# Fitting a nanobody to a bacterial methyltransferase

The target, a methyltransferase from Gammaproteobacteria or possibly one domain of it: NPTTLYDVGGNTGKWALRCCKYNENIAVTLLDLPQQIILAKENIANAGFSARIDFHAVDMLSDASLPGEADIWWMSQFLDCFSPEQIISILSKIASVMKPGAKLCIMELFWDAQRFEATSFSLNASSLYFTCMANGNSRFYSAEKFYEYLNKAGFQVAERHDNLGVGHTLLICQKK

The starting nanobody (VHH), 112 residues long: EVQLVESGGGLVQAGGSLRLSCVASGITSLSFMMAWYRQPPGNERDWVATILLDSTFYADSVKGRFTVSRDNAKNTLYLQMNSLEPEDTATYYCWDLLNSIWGQGTLVTVSS

Here is the predicted structure of the unmutated complex.
């Protein structure tokens, strides 16, 4: 059986495509706003991967229910576009549907995890631009605060990897 | 049952090279995220390198000297270690983050 991954806030589909190109045994569902899904579908079709990637249009701040079948919930630079209350709400929603044994993977640039100086961050500007502009929030959080939010939403951090790329941290989380 | 088995450790002189292997069994493919850690004698386990899909990341202490790679057909993760220093002496472990599994480790000793 393939590993199932939800690419939360997957934007234009670039991460989803990398996952599928890497491994035939990974099945990806991209979760994003309806307008982002339109763009992602075009990109994925042009790359020839329409049969490998599913889509779920959702506003994570809404009351809409989420599918819960994934082994991995991947959130790269998604949560940093939301307020603390919104982050806890999104995480609580995921916790309520997430199957036992699944992993929540959060990739963020945390200011308290930087070494000697603030590292310039080079984002996929169109990806961050759409997500942040749609929500109206954009900020850099501390890892300390994210631990607090995760704990309130019923998650614990099982693994942490700092200094990835230009200073990103990957948190691998599990339900308590 | 998923198992990770490291090999390729040994005694090497400073400036030398070693290639570590981590073979996974009990799965059809390696996780898309695998890592190497090391534990120096009397110290805590330290992160060395991570491979995430086709992207690689390294601790500053090994950057430019170590290379992580994988062969998915053989379910094998590699760590090529060049320009070895005595400070690289440690037991090296591979870690499969998706399956939450550590290997048993392979000892690397770098003599001055």
């Amino acid at each position: 059986n393939p590993t199932t991954l939800y690419d939360v806030g997957g934007n234009t589909g670039k991460w989803a495509l990398r996952c599928c190109k890497y491994n035939e045994n990974i099945a990806v569902t991209l979760l994003d706003l309806p307008q982002q899904i339109i763009l992602a579908k075009e990109n994925i079709a042009n790359a020839g991967f329409s049969a490998r990637i599913d889509f779920h249009a959702v506003d994570m701040l809404s009351d809409a229910s989420l599918p819960g079948e994934a082994d991995i919930w991947w959130m790269s630079q998604f949560l940093d576009c939301f307020s603390p209350e919104q982050i806890i709400s999104i995480l609580s929603k995921i916790a309520s549907v997430m199957k036992p044994g699944a992993k929540l993977c959060i990739m963020e640039l945390f200011w308290d995890a930087q070494r000697f100086e603030a590292t310039s961050f080079s984002l996929n500007a169109s990806s961050l631009y759409f997500t942040c502009m749609a929500n109206g929030n954009s900020r850099f959080y501390s890892a300390e605060k994210f631990y607090e939010y995760l704990n309130k939403a019923g998650f614990q951090v099982a693994e942490r990897h700092d200094n990835l790329g230009v200073g990103h941290t990957l948190l691998i989380c599990q339900k308590k | 049952e998923v198992q990770l088995v490291e090999s390729g450790g040994g005694l090497v002189q400073a400036g030398g090279s070693l290639r570590l292997s981590c073979v996974a069994s009990g799965i059809t493919s390696l996780s898309f995220m695998m890592a190497w850690y090391r534990q120096p004698p009397g110290n805590e386990r330290d992160w060395v390198a991570t491979i995430l899909l086709d992207s690689t990341f390294y601790a500053d202490s090994v950057k430019g000297r170590f290379t992580v790679s994988r062969d998915n057909a053989k379910n094998t993760l590699y760590l090529q270690m060049n320009s070895l220093e005595p400070e690289d002496t440690a037991t090296y472990y591979c870690w499969d983050l998706l399956n939450s599994i550590w290997g048993q480790g392979t000892l690397v000793t770098v003599s001055s």

The site combines a target helix carrying W15, R18, C19 and Y22 with strands that present L5, I72, W74, E159, H161 and L164. The nanobody's binding loops CDR1 and CDR2 reach both regions, while CDR3 lies against the strands. Numbering is sequential along each chain, not by an antibody scheme.

All structures here, and all verdicts on binding, are computed rather than measured. Each round edits the working design, meaning the best so far, and is compared with it.

## Around the helix and the neighboring strands

Round 1 makes S29F in CDR1 and S55D in CDR2, and the pair is predicted to improve binding. Binder S29 offered a hydrogen bond to target N23, whereas the phenylalanine spreads across T3, N23, N25 and I26. At binder position 55, a hydrogen bond to target R18 becomes a salt bridge. Both broader packing and charge pairing could help, but their contributions cannot be separated here. Both edits are kept.

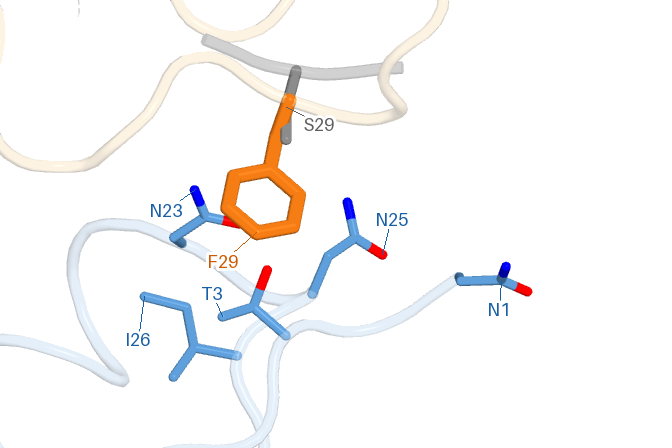
S29F is shown with the old side chain in gray, the new one in orange, and target T3, N23, N25 and I26 in blue. These views use one predicted model apiece and draw its polar contacts as dashes; the text goes by what most predictions agree on, which may be fewer bonds.

Round 2 tries M33L in CDR1, and predicted affinity increases. Both side chains rest against target L170, and binder L97 loses its contact with target I172, so the contacts do not explain the gain. Leucine is less flexible than methionine and may cost less to hold in place. The working design now carries S29F, M33L and S55D.

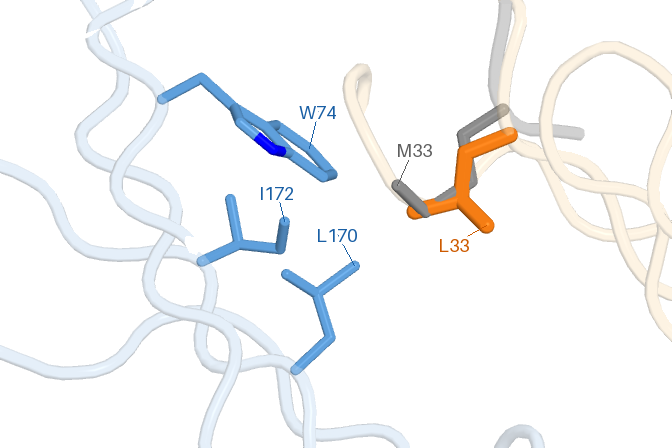
M33L is shown beside target W74, L170 and I172.

Round 3 puts D54Y into CDR2, and the design ranks lower. The aspartate formed a salt bridge with target R18, which the tyrosine gives up to lean on target Y22. That ring contact apparently does not repay the lost charge pair, and the edit is dropped.

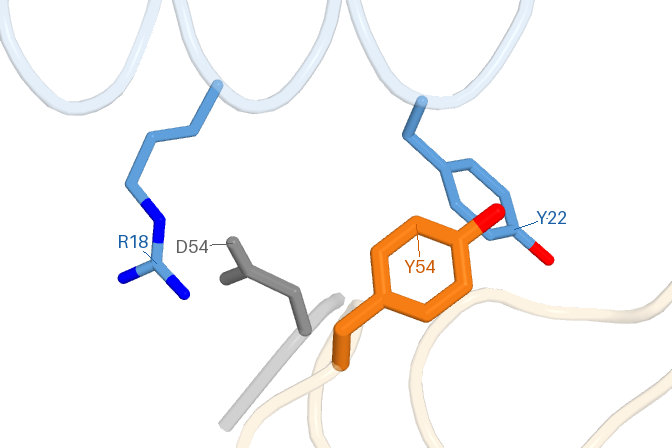
D54Y appears with target R18 and Y22.

Round 4 tests D54F at the same spot, and predicted binding is essentially unchanged. The salt bridge goes again, but this ring lies along target R18, K21 and Y22. Arginine and lysine have long carbon stems that can support a nonpolar ring, so the wider contact may compensate where tyrosine's did not. With no clear gain, D54 stays.

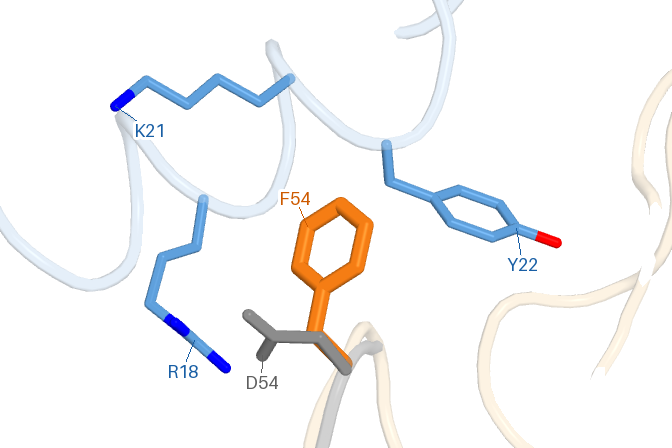
D54F appears with target R18, K21 and Y22.

## The L164 edge and the W15 patch

Round 5 combines F57D in CDR2 with L98A in CDR3, and the result is predicted to be severely damaging. In the working design, binder F57 covers target L164 and G165, and the backbone of binder L98 hydrogen-bonds to target K103. The variant cannot be placed reliably on the target, so its contacts are unknown. Both edits remove nonpolar bulk, but neither can be singled out, and neither is kept.

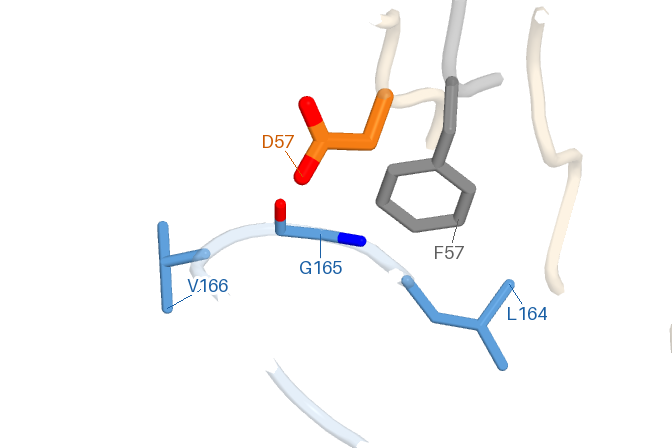
F57D is drawn with target L164, G165 and V166.

Round 6 pairs L33F in CDR1 with F57T in CDR2, and predicted affinity decreases sharply. The larger residue at 33 reaches target H161 as well as L170, while the threonine meets target N163 and L164 and leaves G165. The nanobody shifts, and its W47 and T50 lose interactions with target H161. Crowding at 33, the missing ring at 57, or both could be responsible. The pair is discarded.

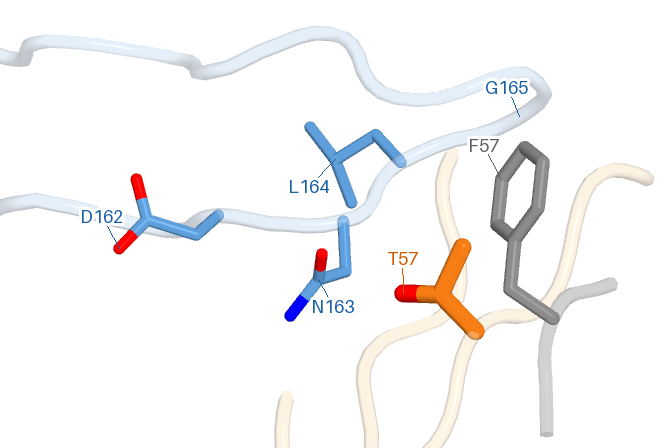
F57T is drawn with target D162, N163, L164 and G165.

Round 7 joins F32W in CDR1 to F57T, and this design ranks far lower. Binder F32 sits among target L5, W15, Y22, I72 and W74; tryptophan adds C19 and I26 but lets go of I72. Nearby, binder F29 and L30 lose their hold on target Y22, perhaps displaced by the bigger ring. The threonine hydrogen-bonds to the backbone of target D162 but again misses G165. The cause could lie with either edit, and both are dropped.

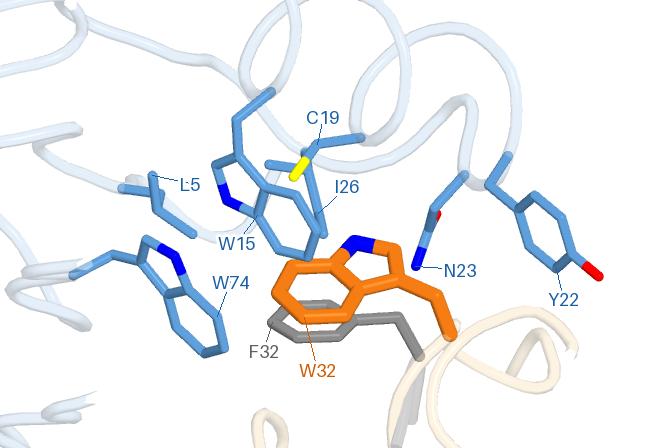
F32W is shown among target L5, W15, C19, Y22, I26 and W74.

Round 8 makes L52F and D55T, both in CDR2, and predicted binding is greatly reduced. Before the edits, binder L52 touches target W15 and binder D55 pairs with target R18. No trustworthy arrangement emerges afterward, so added bulk beside W15 and the loss of a negative charge are only possible explanations. The working design stands.

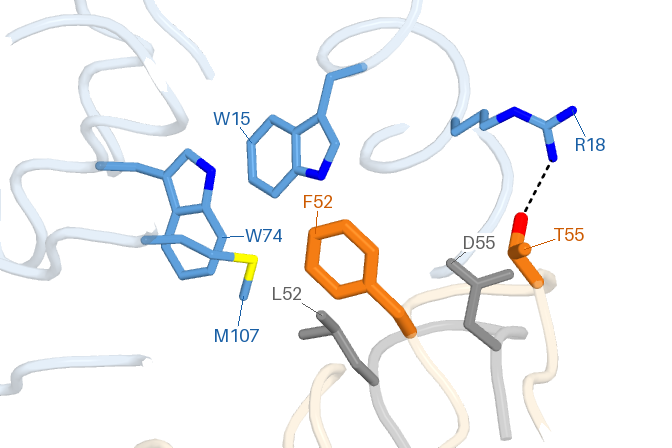
L52F and D55T are shown with target W15, R18, W74 and M107.

## CDR3 against the strands

Round 9 introduces L98V, which is predicted to impair binding badly. The backbone hydrogen bond from binder L98 to target K103 gives way to a valine contact with target I72, and binder S100 loses its hydrogen bond to target E159. Valine branches close to the backbone, so this modest-looking swap may alter how the loop lies. L98 is retained.

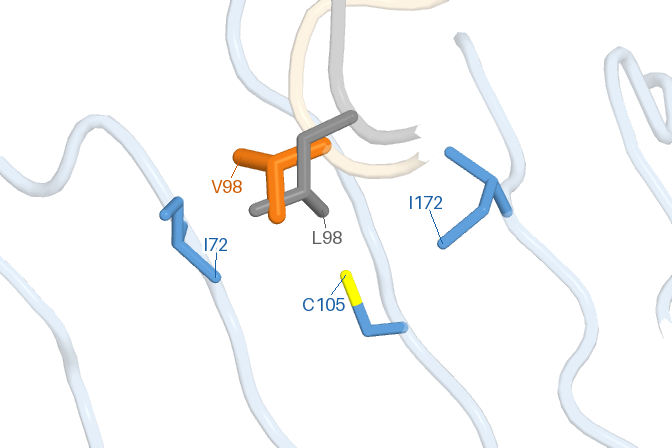
L98V sits beside target I72, C105 and I172.

Round 10 edits the neighbor with L97N, and predicted affinity falls steeply. The leucine rested on target H161; asparagine hydrogen-bonds to E159 and H161 and touches I172. However, binder W47 and T50 both lose contact with target H161, and binder K63 comes near the likewise positive target R115. New hydrogen bonds must repay the cost of shedding water, and these seem not to offset the disruption. L97 stays.

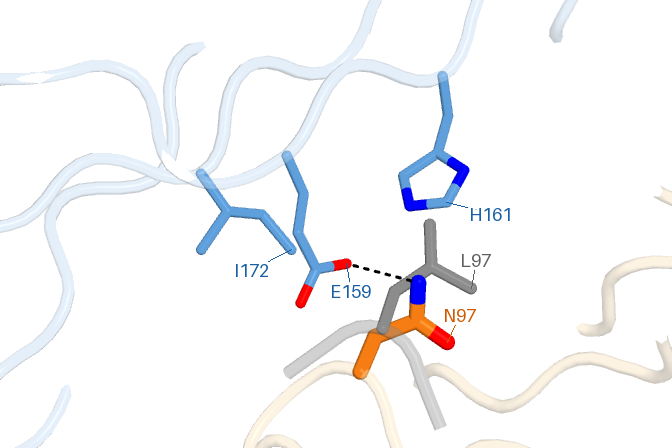
L97N sits beside target E159, H161 and I172.

## Across the CDR1 and CDR2 face

Round 11 places F29R in CDR1, and predicted binding is reduced. In the working design the ring spans target Y22, N23, N25 and I26, but arginine keeps only N25. The backbone hydrogen bond from binder L30 to target Y22 also disappears. A flat nonpolar face appears to suit this patch better than a flexible charged chain, so F29 remains.

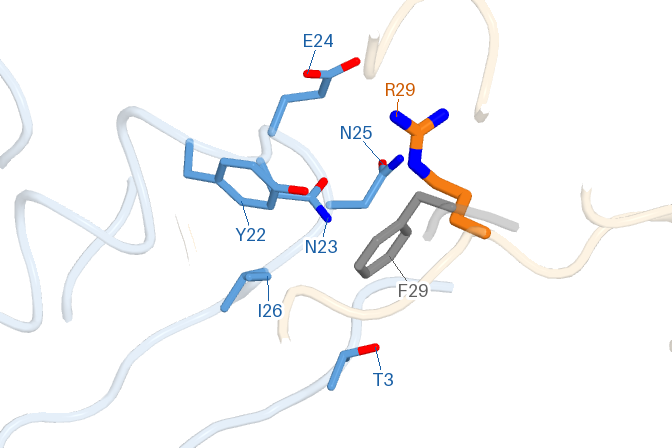
F29R is drawn with target Y22, N23, N25 and I26.

Round 12 takes F57D alone in CDR2, and it ranks far lower. The aspartate abandons target L164 and G165 for N163 and a salt bridge with R115. The whole nanobody moves, rearranging CDR1's contacts too. This edit therefore suffices for a large predicted loss without L98A, probably because an exposed charge pair cannot replace the ring's packing. It is set aside.

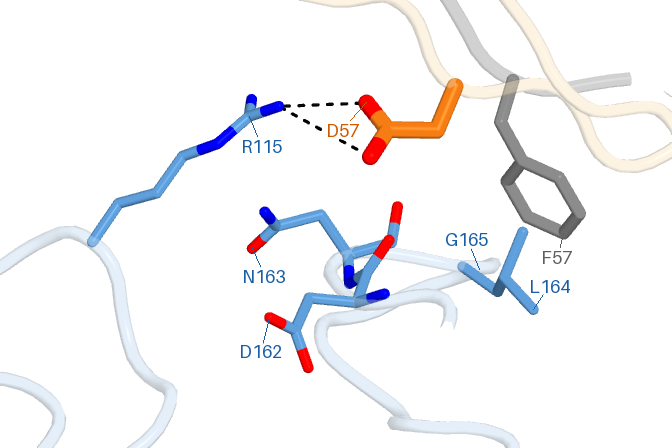
F57D is drawn with target R115, N163, L164 and G165.

Round 13 makes F29S and F32L in CDR1, which together are predicted to be highly damaging. The serine only grazes target N23 and N25. The leucine keeps target Y22 but no longer reaches L5, W15, I72 or W74. These smaller side chains probably leave too much nonpolar surface uncovered, and both phenylalanines are kept.

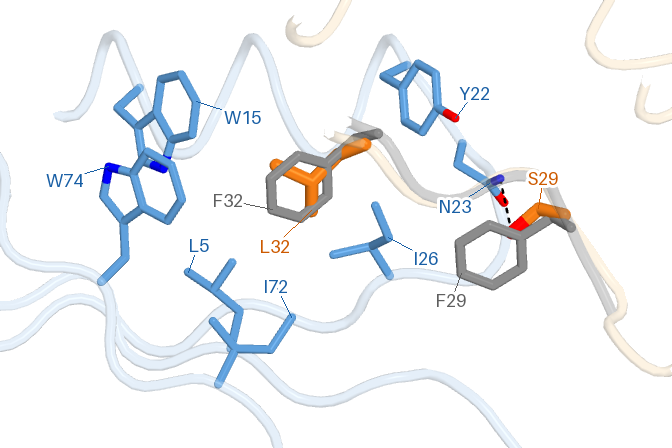
F32L and F29S appear with target L5, W15, Y22, N23, I26, I72 and W74.

Round 14 brings L53W to CDR2, and predicted affinity decreases drastically. Binder L53 nestles among W15, R18, C19 and Y22 on the target helix. The tryptophan variant yields no dependable model of the complex, though a plausible reading is that its double ring is too large for that niche. Leucine stays.

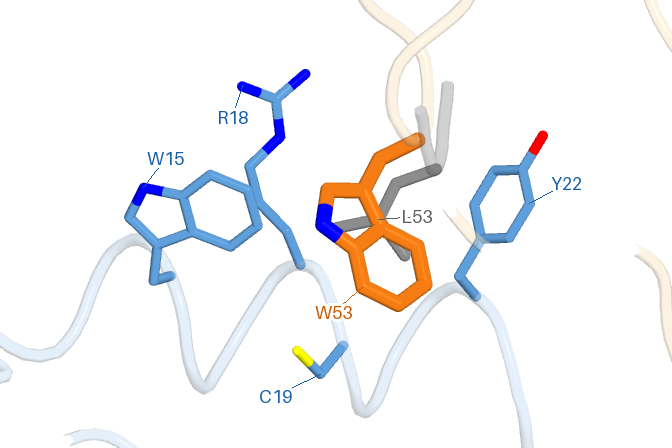
L53W appears with target W15, R18, C19 and Y22.

Round 15 tests F29S alone, restoring the original CDR1 residue, and it is predicted to impair binding. Of the ring's contacts with target Y22, N23, N25 and I26, only a faint brush with N25 survives. This supports a contribution from S29F in round 1, and the loss is smaller than in round 13, suggesting that F32L added harm there. F29 is retained.

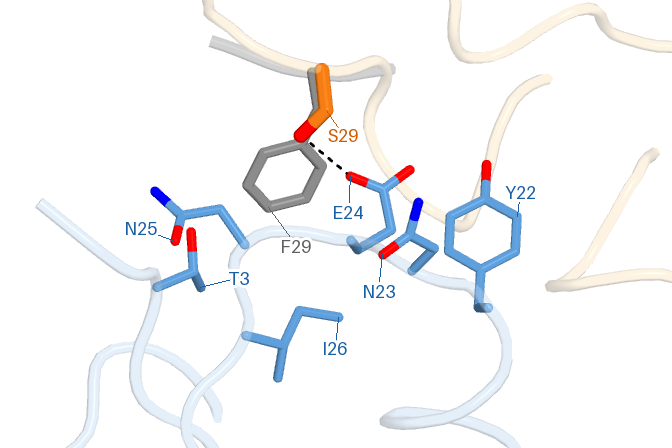
F29S is shown near target Y22, N23, N25 and I26.

Round 16 tries L52Y in CDR2, and the design ranks lower. Where leucine lay against target W15, tyrosine hydrogen-bonds to it and reaches W74. The nanobody shifts, separating its F29, F32 and L33 from target Y22, I72 and L170, respectively. The larger side chain seems to gain local contacts at CDR1's expense, and it is not adopted.

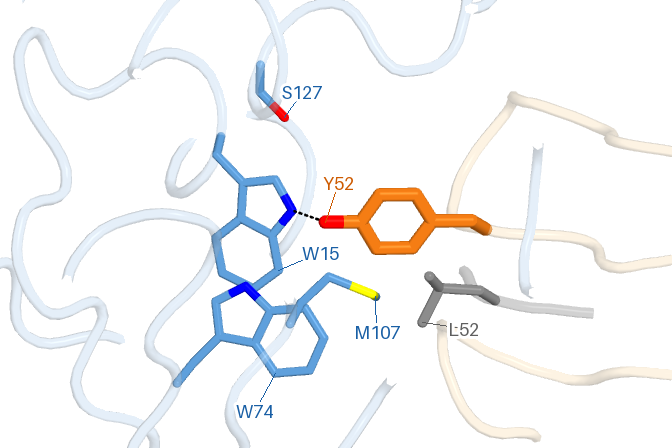
L52Y is shown near target W15, W74, M107 and S127.

Round 17 makes F57L in CDR2, and predicted binding is strongly reduced. Like threonine earlier, leucine touches target N163 and L164 but not G165. Binder Y37 and T50 also lose packing against target H161. Being nonpolar is apparently not enough here: a flat ring may be needed to lie on the backbone that glycine leaves exposed. F57 stays.

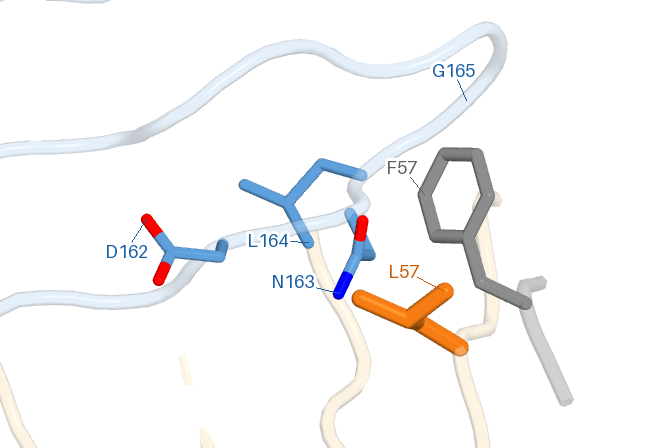
F57L is shown near target D162, N163, L164 and G165.

## The whole interface

The best design overall comes from round 2 and carries S29F, M33L and S55D. It ranks far higher than the start, and its interface is predicted with moderate confidence.

Its sequence: EVQLVESGGGLVQAGGSLRLSCVASGITFLSFLMAWYRQPPGNERDWVATILLDDTFYADSVKGRFTVSRDNAKNTLYLQMNSLEPEDTATYYCWDLLNSIWGQGTLVTVSS

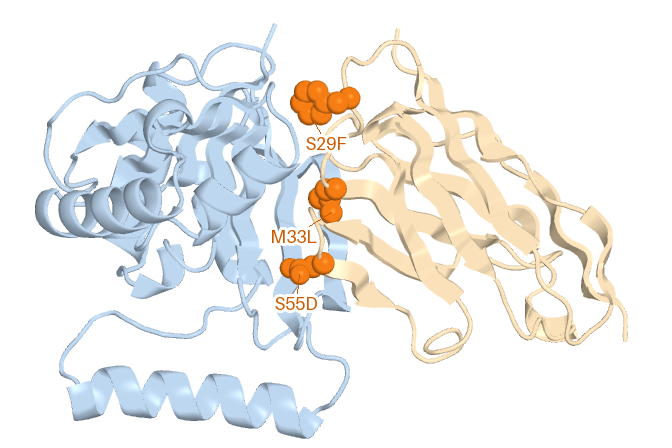
The final complex shows the target in pale blue and the nanobody in pale orange, with the S29F, M33L and S55D side chains as orange spheres.

The predictions favor a binder with phenylalanine at positions 29, 32 and 57. F29 covers the target patch from Y22 to I26, F32 fills the nonpolar space between helix and strands, and F57 lies over target L164 and G165. Leucine is favored at binder positions 52 and 53 against the helix, at 33 against target L170, and at 97 and 98 along the strands.

Near target R18, the models favor aspartates at binder positions 54 and 55, although phenylalanine is predicted to be tolerated at 54 and D55 was never tested alone. They also tend to favor keeping binder Y37, W47 and T50 gathered around target H161.

The predictions argue against removing the rings at 29, 32 or 57, putting large aromatics at 52 or 53, and using asparagine at 97 or valine at 98. On this target, a new hydrogen bond or salt bridge is not expected to help if it comes at the price of the surrounding fit.